# Tuning a nanobody against KhpA

The target was the bacterial RNA-binding protein KhpA.

Target sequence: MTTTSSGLVTMLETLVKAFVDHPDSVQASEGSRLDALVVELKVDPEDLGRVIGRQGRTARALRTLVGLAGQKTGKRIILQILE

Starting nanobody, numbered sequentially along the chain: QVQLQESGGGLVQAGGSLRLSCAASGSIFGIVDEGWYRQAPGKQRELVAAISSDGNILYANSVKGRFTISRDNAANTVYLQMNSLKPEDTAVYYCNVYIERRGLTIHEYWGQGTQVTVSS

Predicted starting complex, target first:
């Protein structure tokens, strides 16, 4: 079952779209890299501050959630927030 | 700049134990995931174990029950305790970290490797 790629990406996009000013610019994708699942998140540049949050707190929360959601894949889960 | 130094490799008989260390230094704030890979001659590098900054631990199926990854936060050091070693565990072991900078960019850093040789 390969739903982990679409499910994780969909979860992340849905969550991020809920709190940014430009939800239509939110894009997430994933790829493999040496047994790691790298999830990439792209947002409107004006939303980067909101996605990162004060002292990086929002970004760390997103990394924690993505890591938890991806645990059943058996892979390292790395969230890359693109600017 | 980040530097990773592996140590603890060597020659050991099958059934023996080794403890690998990976000490991180330099601009190490923001580590989000640390791991051990290994590469045998002629083979692709493969994940052995990983530990995230929030404590999630992952093992390759081939090492579960024999290897334990752990982290000493005060020493910025990750350990790999390798018990019940087999000749198939012979490889160069590399530590690896992912570092986040200002929430945006993930940077990947590798150590230079330490040889583990398990004789039958």
């Amino acid at each position: 079952m390969t739903t982990t790629s679409s499910g994780l990406v969909t979860m992340l996009e849905t969550l991020v779209k809920a709190f940014v000013d430009h939800p239509d610019s939110v894009q997430a994708s994933e790829g493999s890299r040496l047994d790691a699942l790298v999830v990439e998140l792209k947002v409107d540049p004006e939303d980067l501050g909101r996605v990162i949050g004060r002292q990086g707190r929002t970004a760390r929360a997103l990394r924690t959630l993505v890591g938890l959601a991806g645990q059943k894949t058996g892979k390292r889960i790395i969230l890359q927030i693109l600017e | 700049q980040v530097q990773l130094q592996e140590s603890g490799g060597g020659l050991v008989q099958a059934g023996g134990s080794l403890r690998l260390s990976c000490a991180a230094s330099g601009s190490i704030f923001g580590i989000v995931d640390e791991g051990w890979y290994r590469q045998a001659p002629g083979k692709q590098r493969e994940l052995v174990a990983a530990i995230s900054s929030d404590g999630n631990i992952l093992y390759a199926n081939s090492v579960k029950g024999r290897f334990t990854i752990s982290r000493d936060n005060a020493a910025n050091t990750v350990y790999l305790q390798m018990n019940s070693l087999k000749p198939e565990d012979t490889a160069v072991y590399y530590c690896n970290v992912y570092i986040e900078r200002r929430g945006l960019t993930i940077h990947e850093y590798w150590g230079q490797g330490t040889q583990v040789t398990v004789s039958s």

All structures and changes in binding here came from computation, not measurement.

## Variant 1

Under p.Ile106Gly, the predicted interface became neither stronger nor weaker. In the binder's CDR3, Ile106 had rested against target Ile78 and Gln80, whereas glycine only grazed Gln80. Binder Asn96 gained a backbone hydrogen bond to target Arg76, perhaps offsetting the loss. The starting sequence remained the working design.

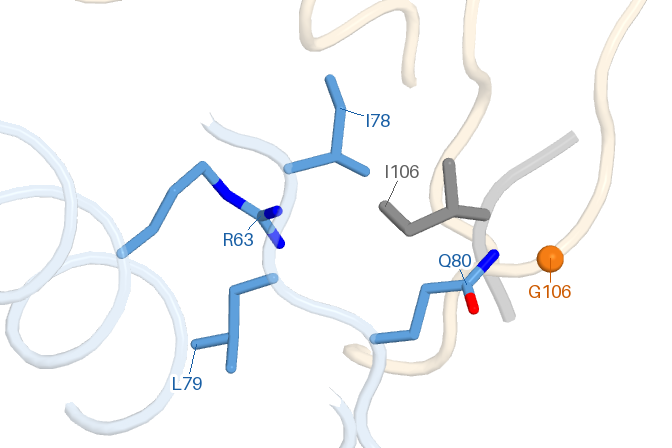
The p.Ile106Gly site, with the old side chain gray, the new orange, and target Arg63, Ile78, Leu79 and Gln80 blue. In every panel, a dashed line is a polar contact in that particular model; some don't hold up in repeat predictions, and the text doesn't count them.

## Variant 2

With p.Glu34Val, the binder's modelled hold tightened. Both residues at this CDR1 position only brushed target Arg76. Binder Asn96 gained the same bond as in variant 1, while CDR3 lost packing against target Ile78 and Ile81, so the contacts offered no clear explanation. This became the working design.

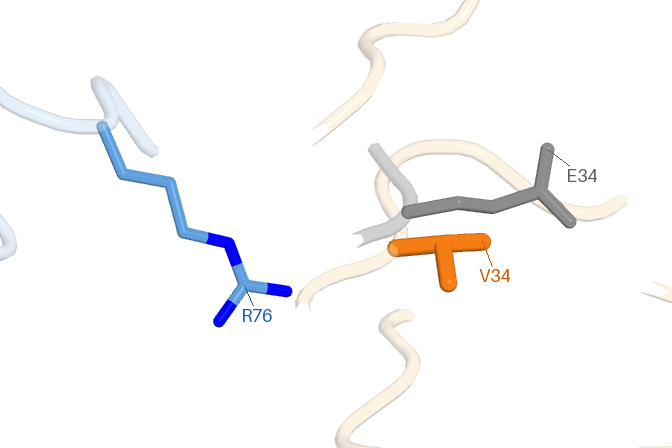
The p.Glu34Val site beside target Arg76.

## Variant 3

The takeaway for p.Tyr98Met was that predicted binding deteriorated. The CDR3 tyrosine had lain against target Arg76 and Ile78; methionine reached Ile78 and Gln80 instead, and binder Asp54 lost its hydrogen bond to target Thr64. A flexible chain may have supported the arginine less well than tyrosine's ring. Tyr98 stayed.

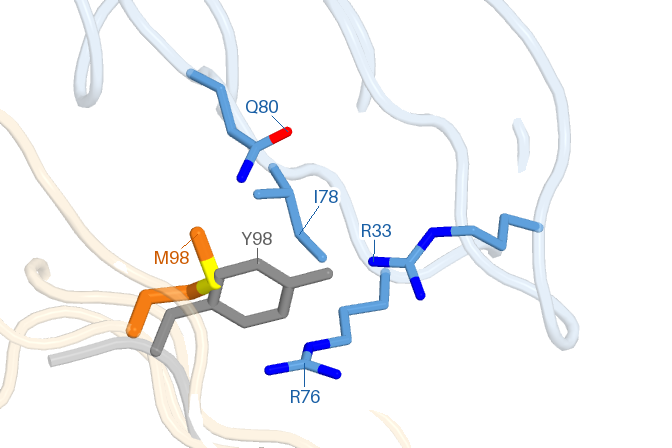
The p.Tyr98Met site with target Arg33, Arg76, Ile78 and Gln80.

## Variant 4

Introducing p.Ser52Asp + p.Leu104Ser + p.Ile106Gly gave tighter computed binding. Binder position 52, in CDR2, made no lasting contact before or after. In CDR3, Ser104 gave up leucine's packing on target Ile52 and Gln55, while Gly106 formed a backbone hydrogen bond to target Gln80.

Between them, binder Thr105 now hydrogen-bonded to target Arg63 and paired backbones with target Ile81. Smaller neighbours may have let the loop settle along the target's strand, though no single mutation could be credited. All three joined the working design.

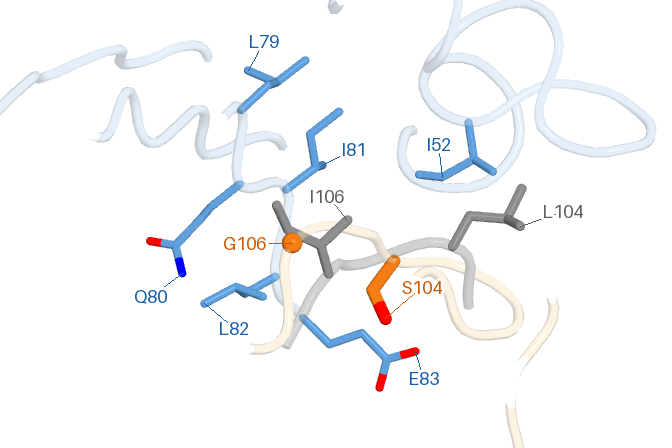
The p.Leu104Ser and p.Ile106Gly sites, with the old binder overlaid on the new pose, near target Ile52 and Leu79 through Glu83.

## Variant 5

The combination p.Asp33Asn + p.Glu100Lys + p.Gly106Ser sharply diminished predicted affinity, and no reliable pose emerged. Binder Asp33 (CDR1) and Glu100 (CDR3) had formed salt bridges with target Arg76 and Arg63, respectively. Neutralizing one acid and reversing the other plausibly suited this basic surface poorly, but Gly106 changed too. None was kept.

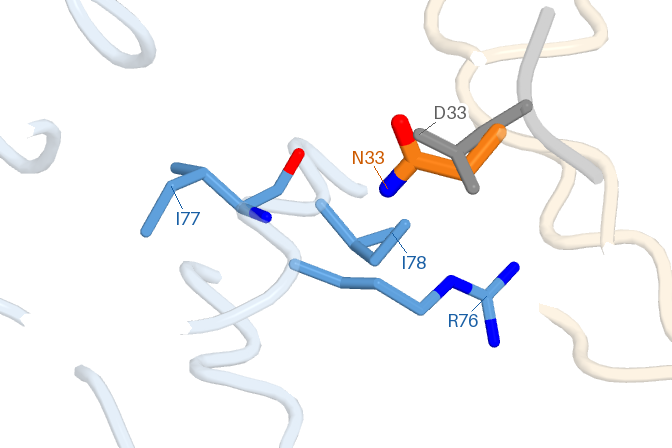
The p.Asp33Asn site, overlaid on the earlier pose, with target Arg76, Ile77 and Ile78.

## Variant 6

The prediction for p.Thr105Tyr read: probably a better binder. Tyrosine gave up threonine's hydrogen bond to target Arg63 but kept the backbone pairing with Ile81, and nestled against target Ala59, Arg63, Leu79 and Ile81. Binder Asp33 and Asp52 both gained salt bridges to Arg63. The ring seemed to fill a space between helix and strand while steering the arginine toward those acids. This became the working design.

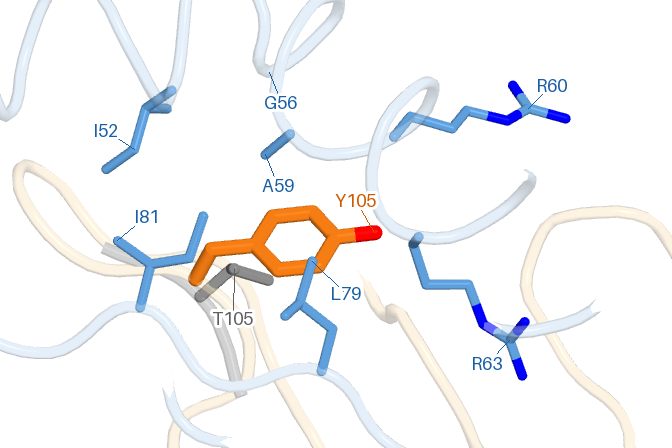
The p.Thr105Tyr site among target Ile52, Gly56, Ala59, Arg60, Arg63, Leu79 and Ile81.

## Variant 7

Under p.Asn96Phe + p.Gly103Asp + p.Ser104Phe, all in CDR3, the modelled interface became much weaker. Phe96 touched target Arg76 without asparagine's hydrogen bonds, and Asp103, like glycine, made little contact. Phe104 left serine's place by target Leu82 for the patch around Ala59, Arg63 and Ile81 where binder Tyr105 had sat. The pose shifted, and binder Asp33 lost its bridge to Arg63. Blame could not be apportioned, and the set was dropped.

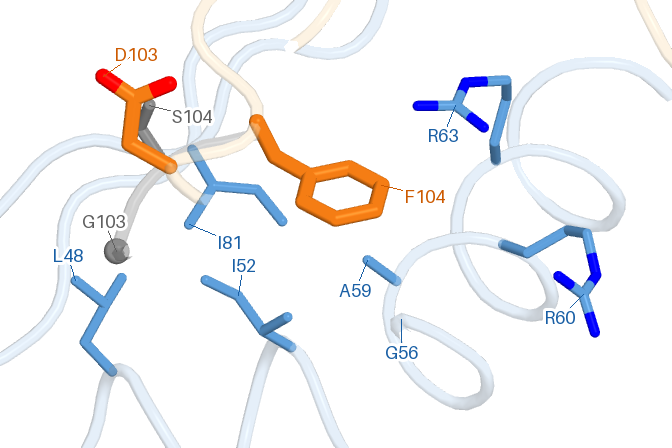
The p.Ser104Phe and p.Gly103Asp sites near target Leu48, Ile52, Ala59, Arg63 and Ile81.

## Variant 8

With p.Tyr105Ser, the predicted hold loosened. Serine kept the backbone pairing with target Ile81 and hydrogen-bonded to Arg63, much like the earlier threonine. However, the ring's packing vanished, along with the bridges from binder Asp33 and Asp52 to Arg63, suggesting that a hydroxyl alone was insufficient. Tyr105 stayed.

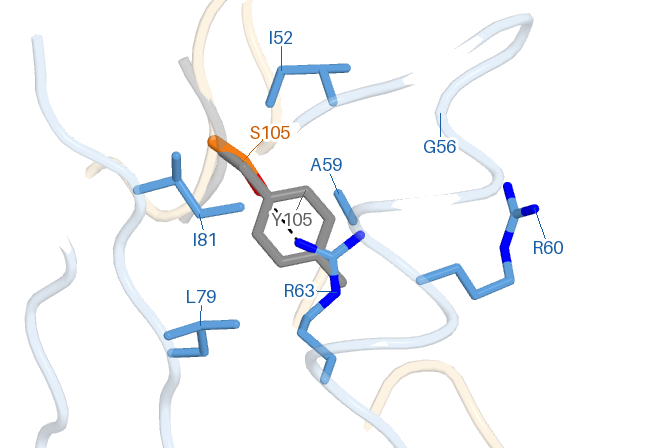
The p.Tyr105Ser site with target Ala59, Arg63, Leu79 and Ile81.

## Variant 9

For p.Tyr105Arg, the upshot was a steep decline in computed binding. Arginine found no stable contact to replace tyrosine's, the pose moved, and both binder aspartates again released target Arg63. A positive charge was probably unwelcome in a partly hydrophobic site beside another arginine. The mutation was discarded.

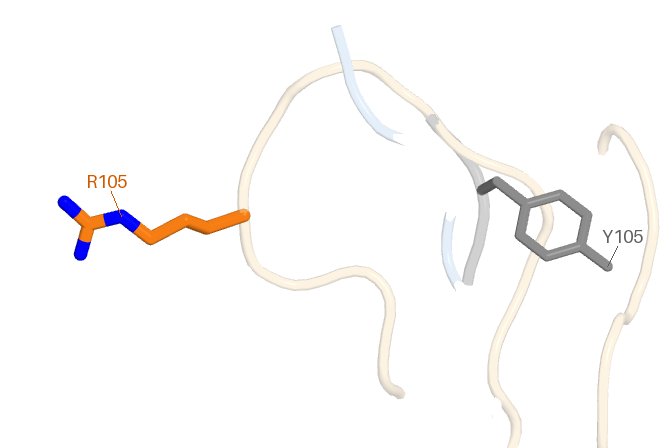
The p.Tyr105Arg site, with the old binder overlaid on the new pose and no target residue near enough to draw.

## Variant 10

Introducing p.His107Leu left predicted binding steady. This CDR3 leucine leaned on target Leu82, which histidine had only skimmed, but binder Tyr98 lost its packing on target Gln80. The changes may have cancelled out, and His107 was retained.

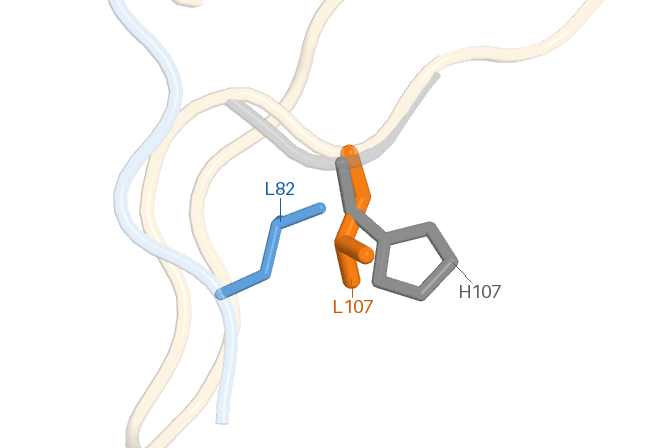
The p.His107Leu site beside target Leu82.

## Variant 11

The mutation p.Ser53Leu seemed to leave modelled affinity intact. In CDR2, serine had scarcely reached target Arg60 and Arg63, while leucine packed against Arg60 and made a backbone hydrogen bond to it. The added contact brought no evident benefit, so Ser53 stayed.

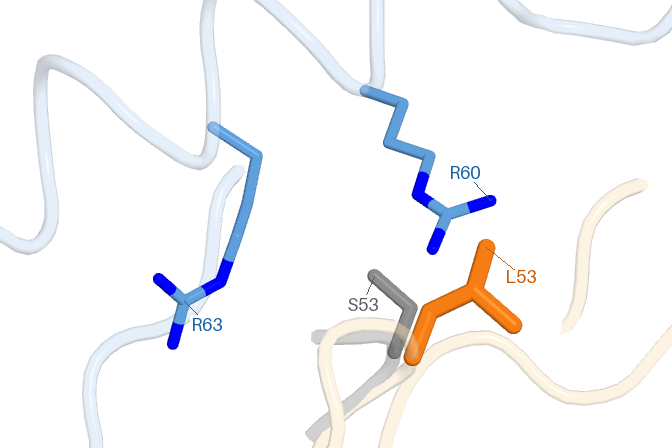
The p.Ser53Leu site with target Arg60 and Arg63.

## Variant 12

The prediction for p.Gly106Ala read: probably a much worse binder. Alanine preserved the backbone hydrogen bond to target Gln80, yet binder Asp33 and Asp52 lost target Arg63, which paired with binder Glu100 instead. Isoleucine had been tolerated here earlier, so any need for glycine's small size or flexibility probably arose with the remodelled loop. Gly106 stayed.

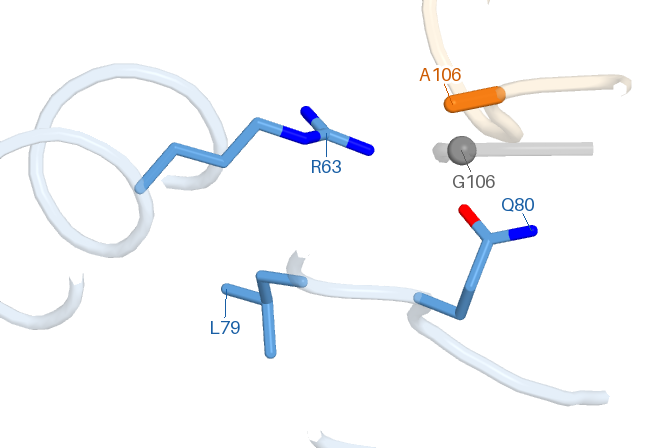
The p.Gly106Ala site with target Arg63, Leu79 and Gln80.

## Variant 13

Under p.Tyr105Gly, the computed interface weakened greatly. Glycine merely grazed target Leu82, losing both tyrosine's packing and the backbone pairing with Ile81, and binder Asp33 and Asp52 let go of target Arg63. Without a side chain here, the loop may have been too loosely anchored. The working design was unchanged.

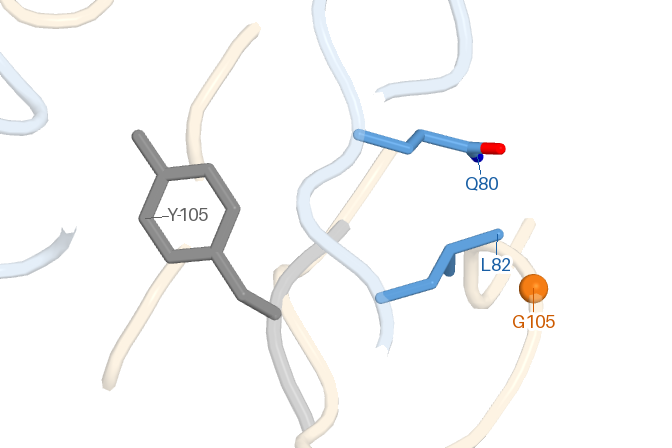
The p.Tyr105Gly site, with the old binder overlaid on the new pose, near target Gln80 and Leu82.

## Variant 14

With p.Asn96Asp + p.Tyr98Pro + p.Gly106Phe, the predicted hold loosened drastically, leaving no trustworthy pose. Binder Asn96 had hydrogen-bonded to target Arg76, Tyr98 to Arg33 and Gly106 to Gln80. Proline could have distorted CDR3 and phenylalanine could have crowded it, but their effects were not separable. None was carried forward.

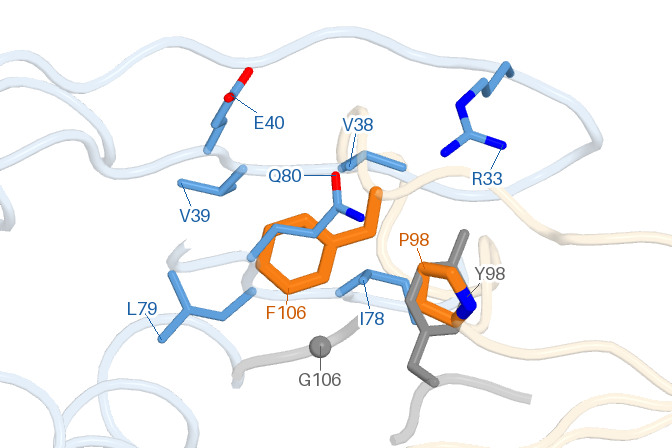
The p.Tyr98Pro and p.Gly106Phe sites, overlaid on the earlier pose, near target Arg33, Val38, Ile78 and Gln80.

## Variant 15

The takeaway for p.Glu100Gly was that modelled binding deteriorated severely. Binder Glu100 had hydrogen-bonded to the backbone of target Gly56, and with glycine the complex could not be placed reliably. That bond alone hardly explained so large a drop; lost negative charge or a floppier CDR3 may have contributed. Glu100 stayed.

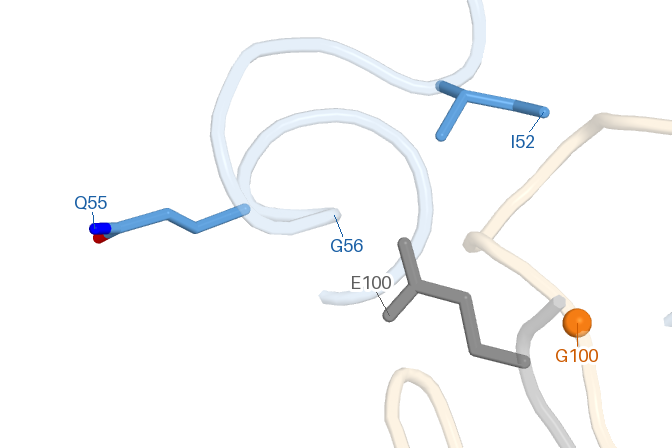
The p.Glu100Gly site, overlaid on the earlier pose, with target Ile52, Gln55 and Gly56.

## Variant 16

Introducing p.Asp33Tyr + p.Tyr98Ser + p.Tyr105Leu gave far looser predicted binding and no dependable pose. The set removed the binder acid that bridged target Arg63 and Arg76, plus both rings that had lain along the target strand from Arg76 to Ile81. Any of these losses could have mattered, and the set was rejected.

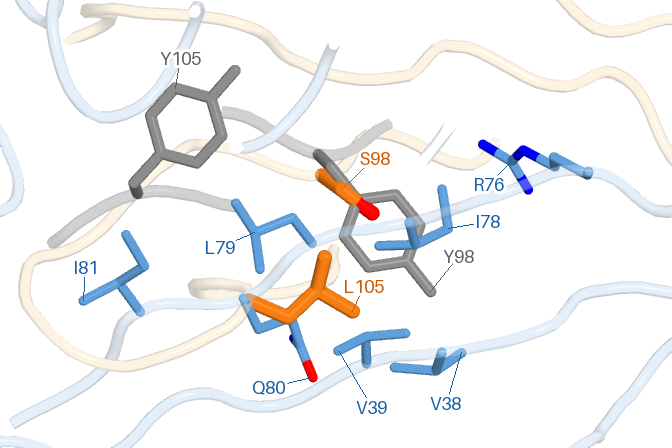
The p.Tyr105Leu and p.Tyr98Ser sites, overlaid on the earlier pose, near target Arg76 and Ile78 through Ile81.

## Variant 17

The combination p.Asn96Asp + p.Tyr98Trp + p.Tyr105Asp greatly diminished computed affinity. Binder Asp96 formed a salt bridge with target Arg76, and Asp105 formed one with Arg63. However, Trp98 lacked tyrosine's contacts with target Arg33 and Arg76, Asp105 lost most of the ring's packing, and binder Asp33 and Asp52 no longer held Arg63. The new charge pairs apparently could not compensate, and none of the mutations was kept.

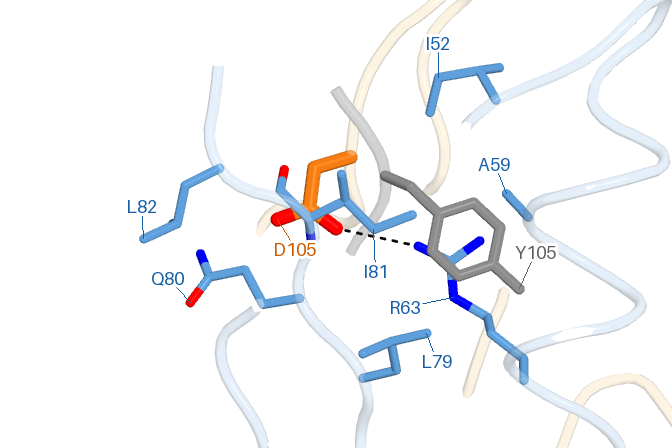
The p.Tyr105Asp site with target Ile52, Ala59, Arg63 and Leu79 through Leu82.

## What KhpA wanted from a binder

Variant 6 was the best design overall, carrying p.Glu34Val + p.Ser52Asp + p.Leu104Ser + p.Thr105Tyr + p.Ile106Gly. It was predicted to bind far better than the start, with a confidently modelled interface.

Final sequence: QVQLQESGGGLVQAGGSLRLSCAASGSIFGIVDVGWYRQAPGKQRELVAAIDSDGNILYANSVKGRFTISRDNAANTVYLQMNSLKPEDTAVYYCNVYIERRGSYGHEYWGQGTQVTVSS

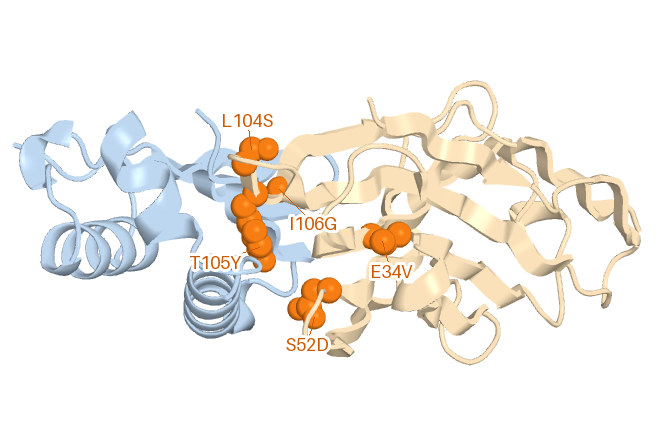
The final complex, with the target pale blue, the binder pale orange and the side chains that differ from the start as orange spheres.

The predictions favored a CDR3 lying along the target's strand, with backbone hydrogen bonds to target Gln80 and Ile81. Tyrosine suited binder position 105, between helix and strand, with glycine beside it at 106. Another tyrosine, at 98, covered target Arg76, Ile78 and Gln80.

They also favored well-placed acids: binder Asp33 between target Arg63 and Arg76, Asp52 at Arg63, and Glu100 near Gly56. Valine was preferred to glutamate at binder position 34, though, so negative charge did not help everywhere. Binder Tyr37, Leu47, Leu58 and Asn96 surrounded target Arg76, while Glu108 met target Arg33 and Trp110 met Leu34; none of these was tested alone.

The changes to avoid, by these predictions, were small or positively charged residues at binder position 105, even a methyl group at 106 in the final loop, methionine at 98 and glycine at 100. Extra hydrophobic contact at 53 or 107 offered no predicted gain.